Side-chain changes in a minibinder against YycJ

The target, the putative bacterial metallo-hydrolase YycJ: MLIDYSEKKNVKFISLASGSSGNCYFFSNGVVSFVIDFGIGLRTARKRLAEYNMKLEDIDFVLVTHDHIDHIKHLGTFAEKFSKPVYATESLHNALSNHFATRGKLTSSRVYIESEKEFCFNDVSITPFQVPHDGTDNYGYFINMSGVKIVVATDVGRVNSSLIKYASISNHLIFESNYDRTMLEEGPYPKSLIDRISNGKGHLSNEETANAIKEFYHCEIKSLLLCHLSANNNTPARAIETAGMALLEVGAIPGVDLLLECLPRGSASKLYQF

The starting binder, 68 residues long: MSEKEKEKKIVERLRKAVMETYKRLKDPEVIKELEKNGIGHSTAMIIFFELIKFVVEELKEVKKIKKK

Here is the predicted structure of the unmutated complex.
Amino acid sequence: MLIDYSEKKNVKFISLASGSSGNCYFFSNGVVSFVIDFGIGLRTARKRLAEYNMKLEDIDFVLVTHDHIDHIKHLGTFAEKFSKPVYATESLHNALSNHFATRGKLTSSRVYIESEKEFCFNDVSITPFQVPHDGTDNYGYFINMSGVKIVVATDVGRVNSSLIKYASISNHLIFESNYDRTMLEEGPYPKSLIDRISNGKGHLSNEETANAIKEFYHCEIKSLLLCHLSANNNTPARAIETAGMALLEVGAIPGVDLLLECLPRGSASKLYQF
Amino acid sequence: MSEKEKEKKIVERLRKAVMETYKRLKDPEVIKELEKNGIGHSTAMIIFFELIKFVVEELKEVKKIKKK
């Protein structure tokens, strides 16, 4: 962002991984640290955090979006080793109790939360909200951390009113932009898989993300970080083009009025100061 | 004029240039001319966003040099 008029807060973000092979999003204000999802191994998480002098041991809690393997693959291992709170709705915790990656491993960590109800860990306020994905309840998170408002919404099948509501009052978004429609439709996937990805229960296309941006954009948004990009059906250039055009149509210039970037798939992002 | 006022003026000129260029890239006659020369609209927009990114990064580097 070329000119930044916002008051600097001590809120830091690192995407440790984003995509179908693993998801883990790290946040810290220097006092409280947490992750959303734990789909990468502890050794990998430790290594990527250490690049920025952050420690795996300092993670105070985990938020879970849903029970797909790329989000929870190593959640049980983390929970057994550190016994930190794992926040999820009761229905999601029930699914985790039956999932091969987490069953029997969350007993000392389980904490229930409720959709559309704010809860707090110290000075961090968090509100889960439901988003459509694969017929399974998936949760986005609205986070207020040191006065900085953040939306995290990954694995979104279709944009709903809750997502728009929280995005419309946010300062920073980690927001899915999974596939380019042309690349998906003209690619090698069978018709049945294409239909599952694009049927309103799979993932957002770059075009659907662009339409959401035009609906929720406001001048207090300082970062829009596109996440969960498909390796096969997207590129950062196409995601940026599509989201960037939507921003231009509402009078916002990427790089000038807000940061617009894609999160990397198989590596840690840079350190973001929110 | 202060350095902050100069920066604001530069940013406003950049904003105007970006929005005017975007308006031209949407013009059907410009799209037609670019396609006639082998440049599709999506390719033109990708290049446009890359250029904006590079200009912003260069202005940040100029700002760092002046602070020394």

The site comprised a target helix running from about Ala237 to Glu249, the following loop through Asp257, and the target's N-terminal segment. It offered hydrophobic side chains, including Leu2, Met245, Leu248 and Ile253, among the acidic Glu241, Glu249 and Asp257. The binder faced it with helices 1 and 3.

All structures and outcomes here are a structural model's predictions, plausible but unverified by experiment. Each variant was made from the best binder so far, called the parent, and compared with it.

1. Tyr22→Phe removed a hydroxyl from helix 1, where the tyrosine lay against the target's Leu248 and Glu249 and hydrogen-bonded to the latter. Predicted affinity roughly matched the parent's, and the change was not kept. The ring still touched both residues, suggesting that the hydrogen bond added little.

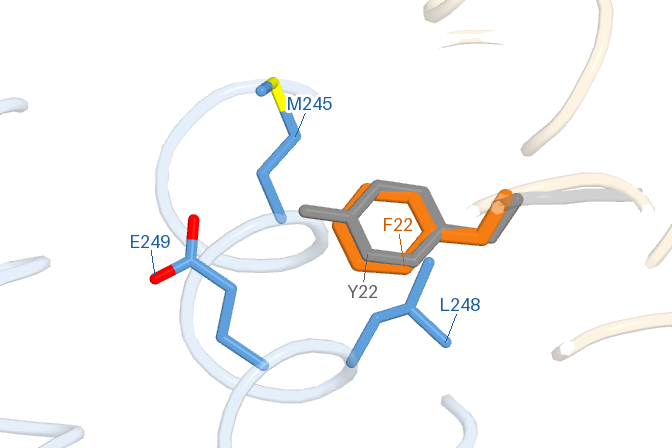
Tyr22→Phe, with the old side chain in gray, the new in orange, and target residues Met245, Leu248 and Glu249 in blue. Throughout, dashed lines are the polar contacts of just the one model drawn; the discussion ignores those that don't recur across predictions.

2. Ser42→Tyr, in helix 3, replaced a small residue hydrogen-bonded to the target's Glu241. The variant was predicted to bind far less avidly than the parent. Tyrosine rested against the target's Arg238 and Glu241 without that bond, so a bulky ring probably made a poor partner for this charged patch.

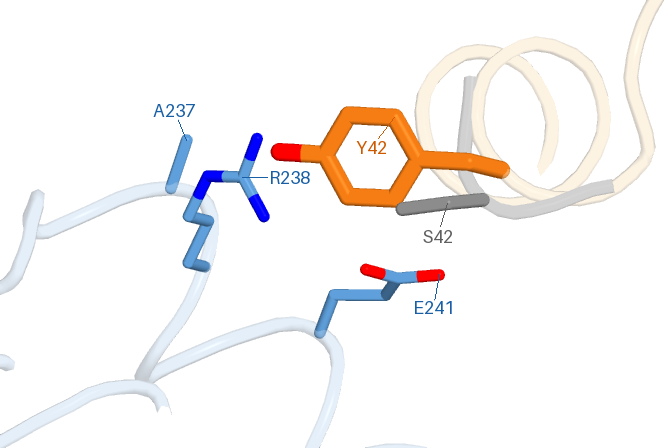
Ser42→Tyr beside target residues Ala237, Arg238 and Glu241.

3. Phe49→Ile shrank a helix 3 side chain that spanned the target's Glu241, Gly244, Met245, Leu248 and Pro254. The bottom line was poorer predicted binding. Isoleucine reached only Glu241 and Gly244, and the binder's Ser42 lost its hydrogen bond. New contacts elsewhere apparently could not replace a broad ring lying over the space that glycine leaves open.

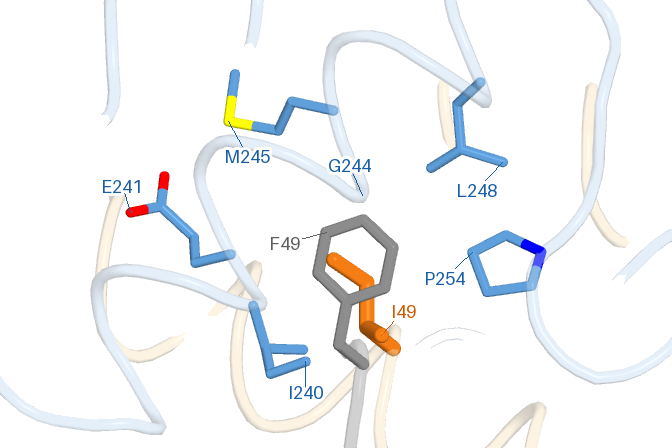
Phe49→Ile among target residues Glu241, Gly244, Met245, Leu248 and Pro254.

4. Ser42→Lys/Phe49→Val altered both the serine bonded to the target's Glu241 and the ring covering its Gly244 region. Against the parent, the pair was computed to be worse. Lysine found no lasting partner, and valine touched only Gly244. Lost packing was again a likely cause, although the effects of the two changes could not be separated.

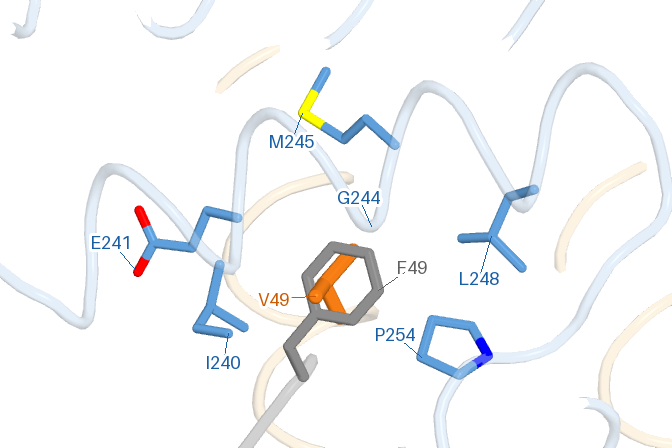
Phe49→Val among target residues Glu241, Gly244, Met245, Leu248 and Pro254.

5. Glu7→Asn/Lys8→Leu replaced two charged helix 1 residues that only grazed the target's Ile3. With both changes made, the binder was expected to grip about as tightly as the parent, which stayed in place. Neither new residue made a steady contact, suggesting that these positions were peripheral.

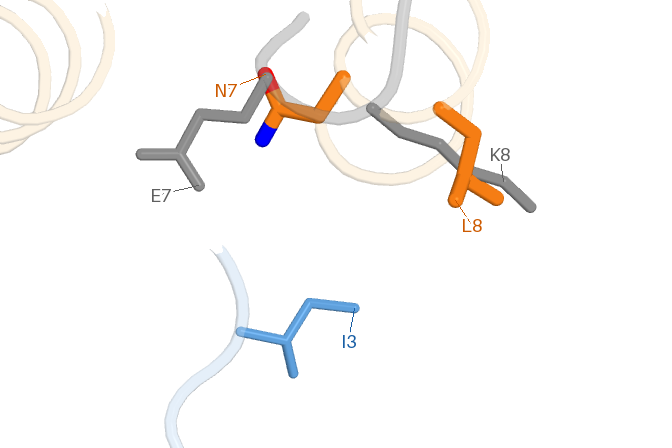
Glu7→Asn/Lys8→Leu near target residue Ile3.

6. Met19→Val shortened a helix 1 side chain that nestled against the target's Leu248 and Ile253. Predicted affinity turned out far lower. The binder could no longer be placed reliably, so its new contacts were uncertain. A short, branched valine may have failed to reach across this hydrophobic patch.

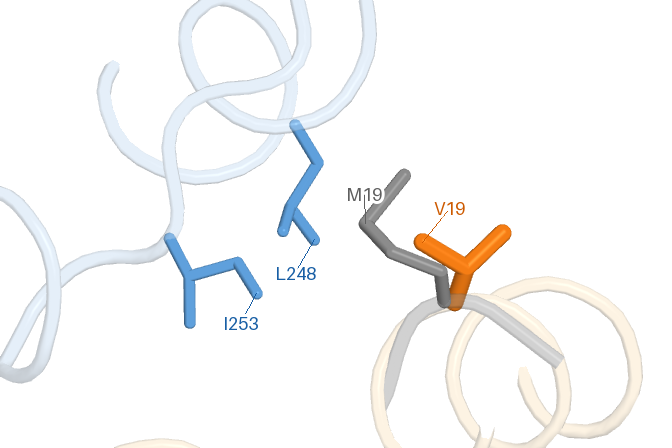
Met19→Val with target residues Leu248 and Ile253.

7. Arg15→Met removed a charge from helix 1, where arginine leaned on the target's Ile253 and formed a salt bridge with its Asp257. Modelled affinity fell steeply relative to the parent, and no dependable binding arrangement emerged. Methionine can mimic arginine's hydrocarbon stem but cannot pair with a carboxylate, which plausibly explained the loss.

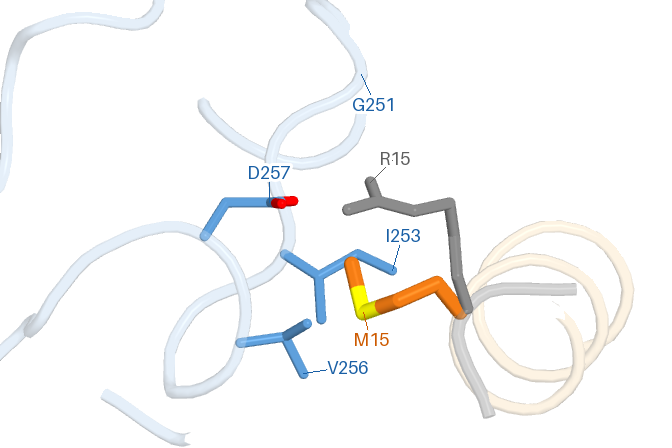
Arg15→Met, laid onto the parent's pose, with target residues Gly251, Ile253, Val256 and Asp257.

8. Met19→Phe put a ring where methionine met the target's Leu248 and Ile253. This variant was predicted to bind more avidly and became the parent. Phenylalanine kept both contacts and added the target's Gly251, whose backbone also gained a hydrogen bond from the binder's Arg15. Taken with the valine result, this suggested that the patch rewarded a large hydrophobic surface.

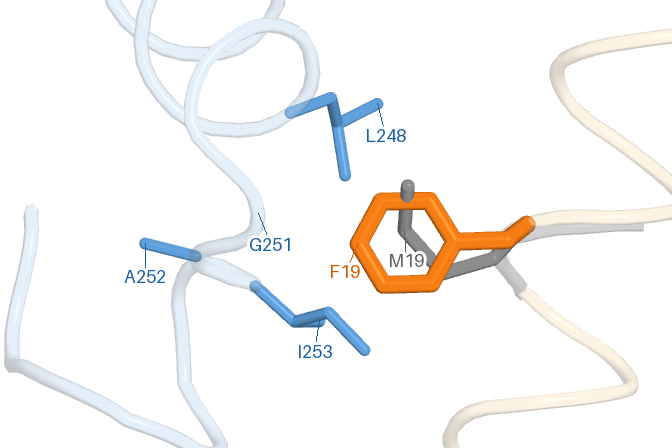
Met19→Phe with target residues Leu248, Gly251, Ala252 and Ile253.

9. Lys26→Phe replaced the helix 1 lysine that formed a salt bridge with the target's Glu249. The upshot was much poorer predicted binding, with no trustworthy placement of the binder. An aromatic ring may have been unwelcome beside the acid, but the result did not establish that the salt bridge itself was essential.

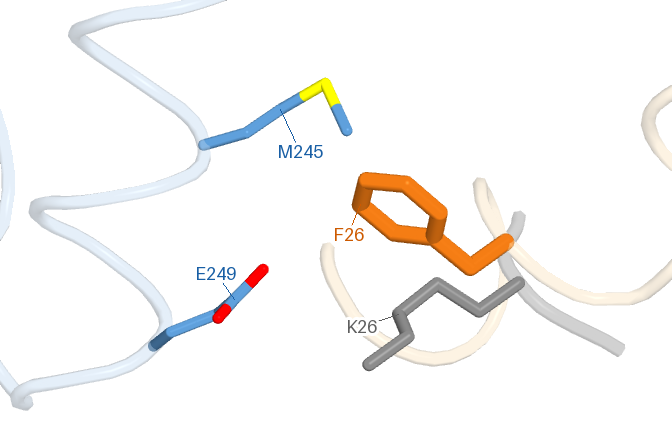
Lys26→Phe near target residues Met245 and Glu249.

10. Ser42→Arg exchanged the serine bonded to the target's Glu241 for a long, positive side chain. Compared with the parent, it was computed to be better, and it was carried forward alongside Phe19. On the target, arginine formed salt bridges with Asp180 and Glu241, hydrogen-bonded to Thr242 and lay against Arg238. This network apparently outweighed both the nearby like charge and the loss of the bonds from the binder's Tyr22 and Lys26 to the target's Glu249.

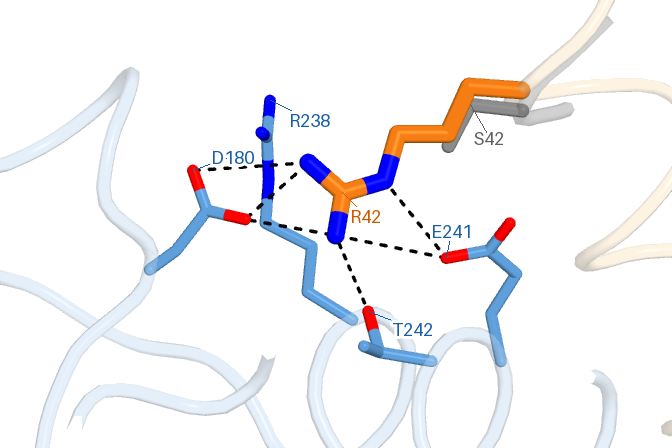
Ser42→Arg among target residues Asp180, Arg238, Glu241 and Thr242.

11. Arg42→Tyr replaced the arginine linking the target's Asp180, Glu241 and Thr242. Once changed, the binder was expected to grip far more loosely than the parent. Tyrosine touched the target's Arg238 and Glu241 but made none of the polar bonds, and the binder's Met45, Ile46 and Phe49 lost contacts too. As before, bulk seemed no substitute for polar pairing.

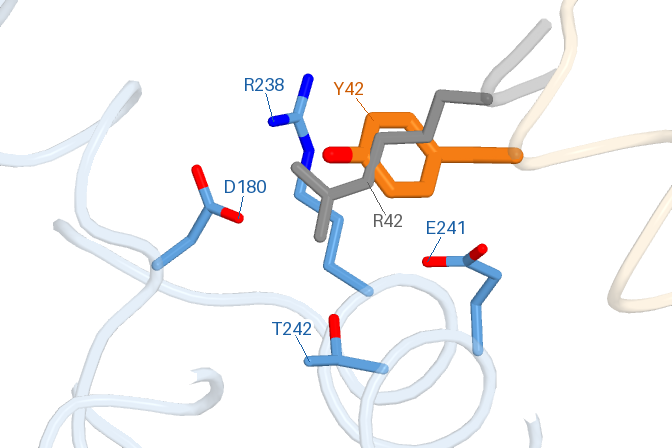
Arg42→Tyr among target residues Asp180, Arg238, Glu241 and Thr242.

12. Leu14→Met/Arg42→Leu changed a helix 1 residue that brushed the target's Val256, together with the same bridging arginine. Predicted affinity came out lower. Methionine settled against Val256, leucine met the target's Arg238 and Glu241, and the bonds to its Glu249 returned. Losing arginine's network was the likelier cause, though neither change was tested alone.

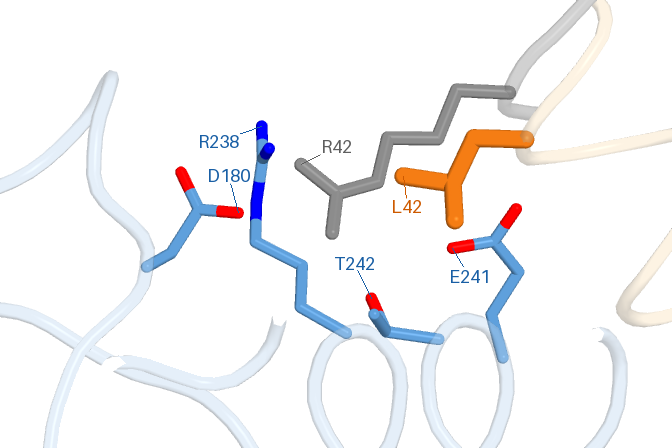
Arg42→Leu among target residues Asp180, Arg238, Glu241 and Thr242.

13. Phe19→Tyr added a hydroxyl to the ring touching the target's Leu248, Gly251 and Ile253. Computed affinity was about level with the parent's, so Phe19 stayed. Tyrosine preserved those contacts and hydrogen-bonded to the target backbone at Leu248 and Ala252. Those bonds may merely have repaid the cost of taking the hydroxyl out of water.

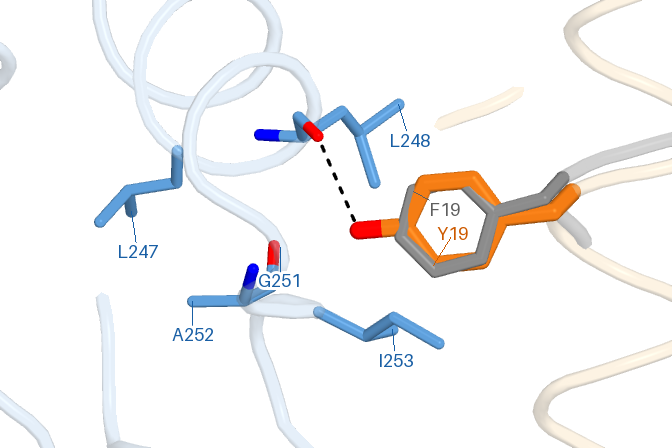
Phe19→Tyr with target residues Leu248, Gly251, Ala252 and Ile253.

14. Val11→Ala trimmed a helix 1 side chain resting on the target's Leu2. The variant was predicted to bind less avidly than the parent. Alanine only skimmed the target's Leu2 and Ile3, suggesting that valine's extra carbons helped hold the N-terminal segment.

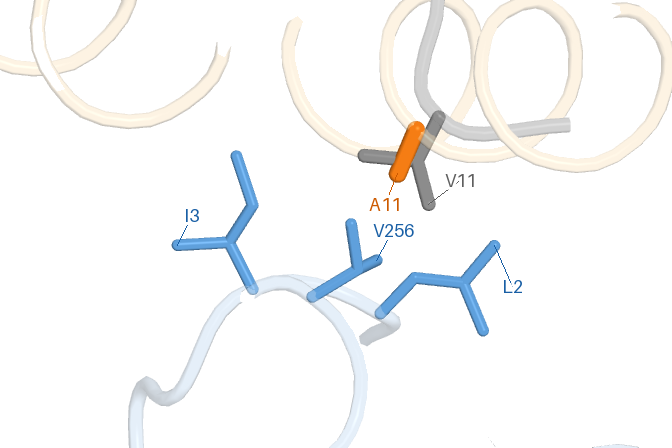
Val11→Ala near target residues Leu2, Ile3 and Val256.

15. Tyr22→Phe/Lys60→Gln changed the tyrosine, by then against the target's Met245 and Leu248, and a helix 3 lysine touching its Leu2. The result was improved predicted binding, and both changes were kept. Phenylalanine added contact with the target's Glu249, while glutamine retained Leu2, reached the target's Tyr5 and hydrogen-bonded to its Ile3 backbone. Tyr22→Phe alone had been neutral, which hinted at a role for glutamine, but that was in a different parent, so the credit belonged to the pair.

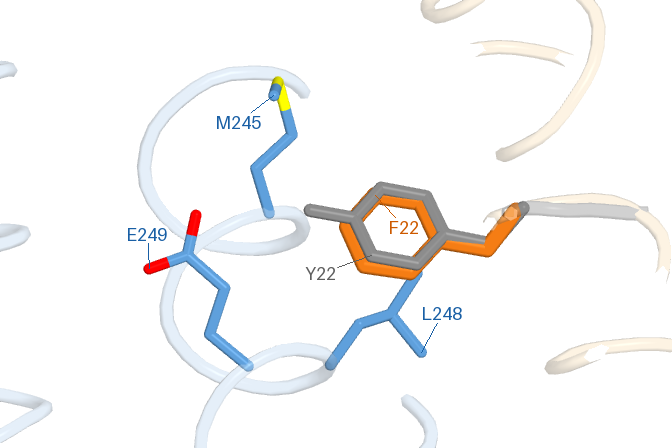
Tyr22→Phe with target residues Met245, Leu248 and Glu249.

The best design overall carried Met19→Phe/Tyr22→Phe/Ser42→Arg/Lys60→Gln. It was predicted to bind far better than the starting binder, with a confidently modelled interface.

Its sequence: MSEKEKEKKIVERLRKAVFETFKRLKDPEVIKELEKNGIGHRTAMIIFFELIKFVVEELQEVKKIKKK

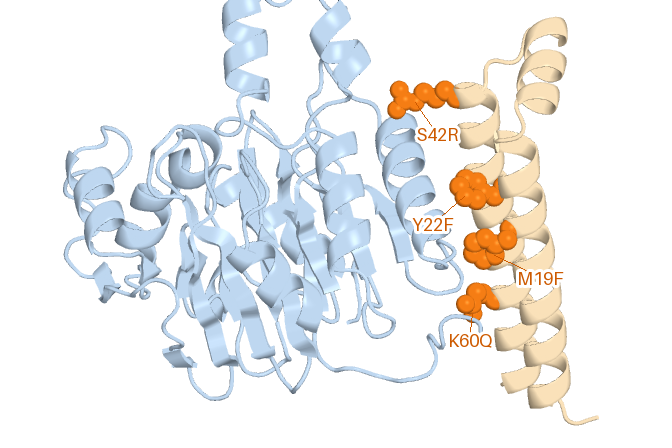
The whole final complex, with the target in pale blue, the binder in pale orange, and side chains that differ from the start as orange spheres.

Against this target, the predictions favored an aromatic center flanked by arginines. In the binder, that meant Phe49 over the target's Gly244 region, phenylalanine or tyrosine at position 19 against its Leu248 and Ile253, and a ring at position 22 that needed no hydroxyl. The binder's Arg15 paired with the target's Asp257, and its Arg42 with the target's Asp180 and Glu241. Toward the target's N-terminus, the favored binder residues were Val11 and, less certainly, Gln60, which was tested only alongside Phe22.

The predictions argued against smaller side chains at binder positions 11, 19 and 49, and against hydrophobic or aromatic replacements at 15, 26 and 42. An added hydrogen bond was not by itself a reliable sign of better predicted binding.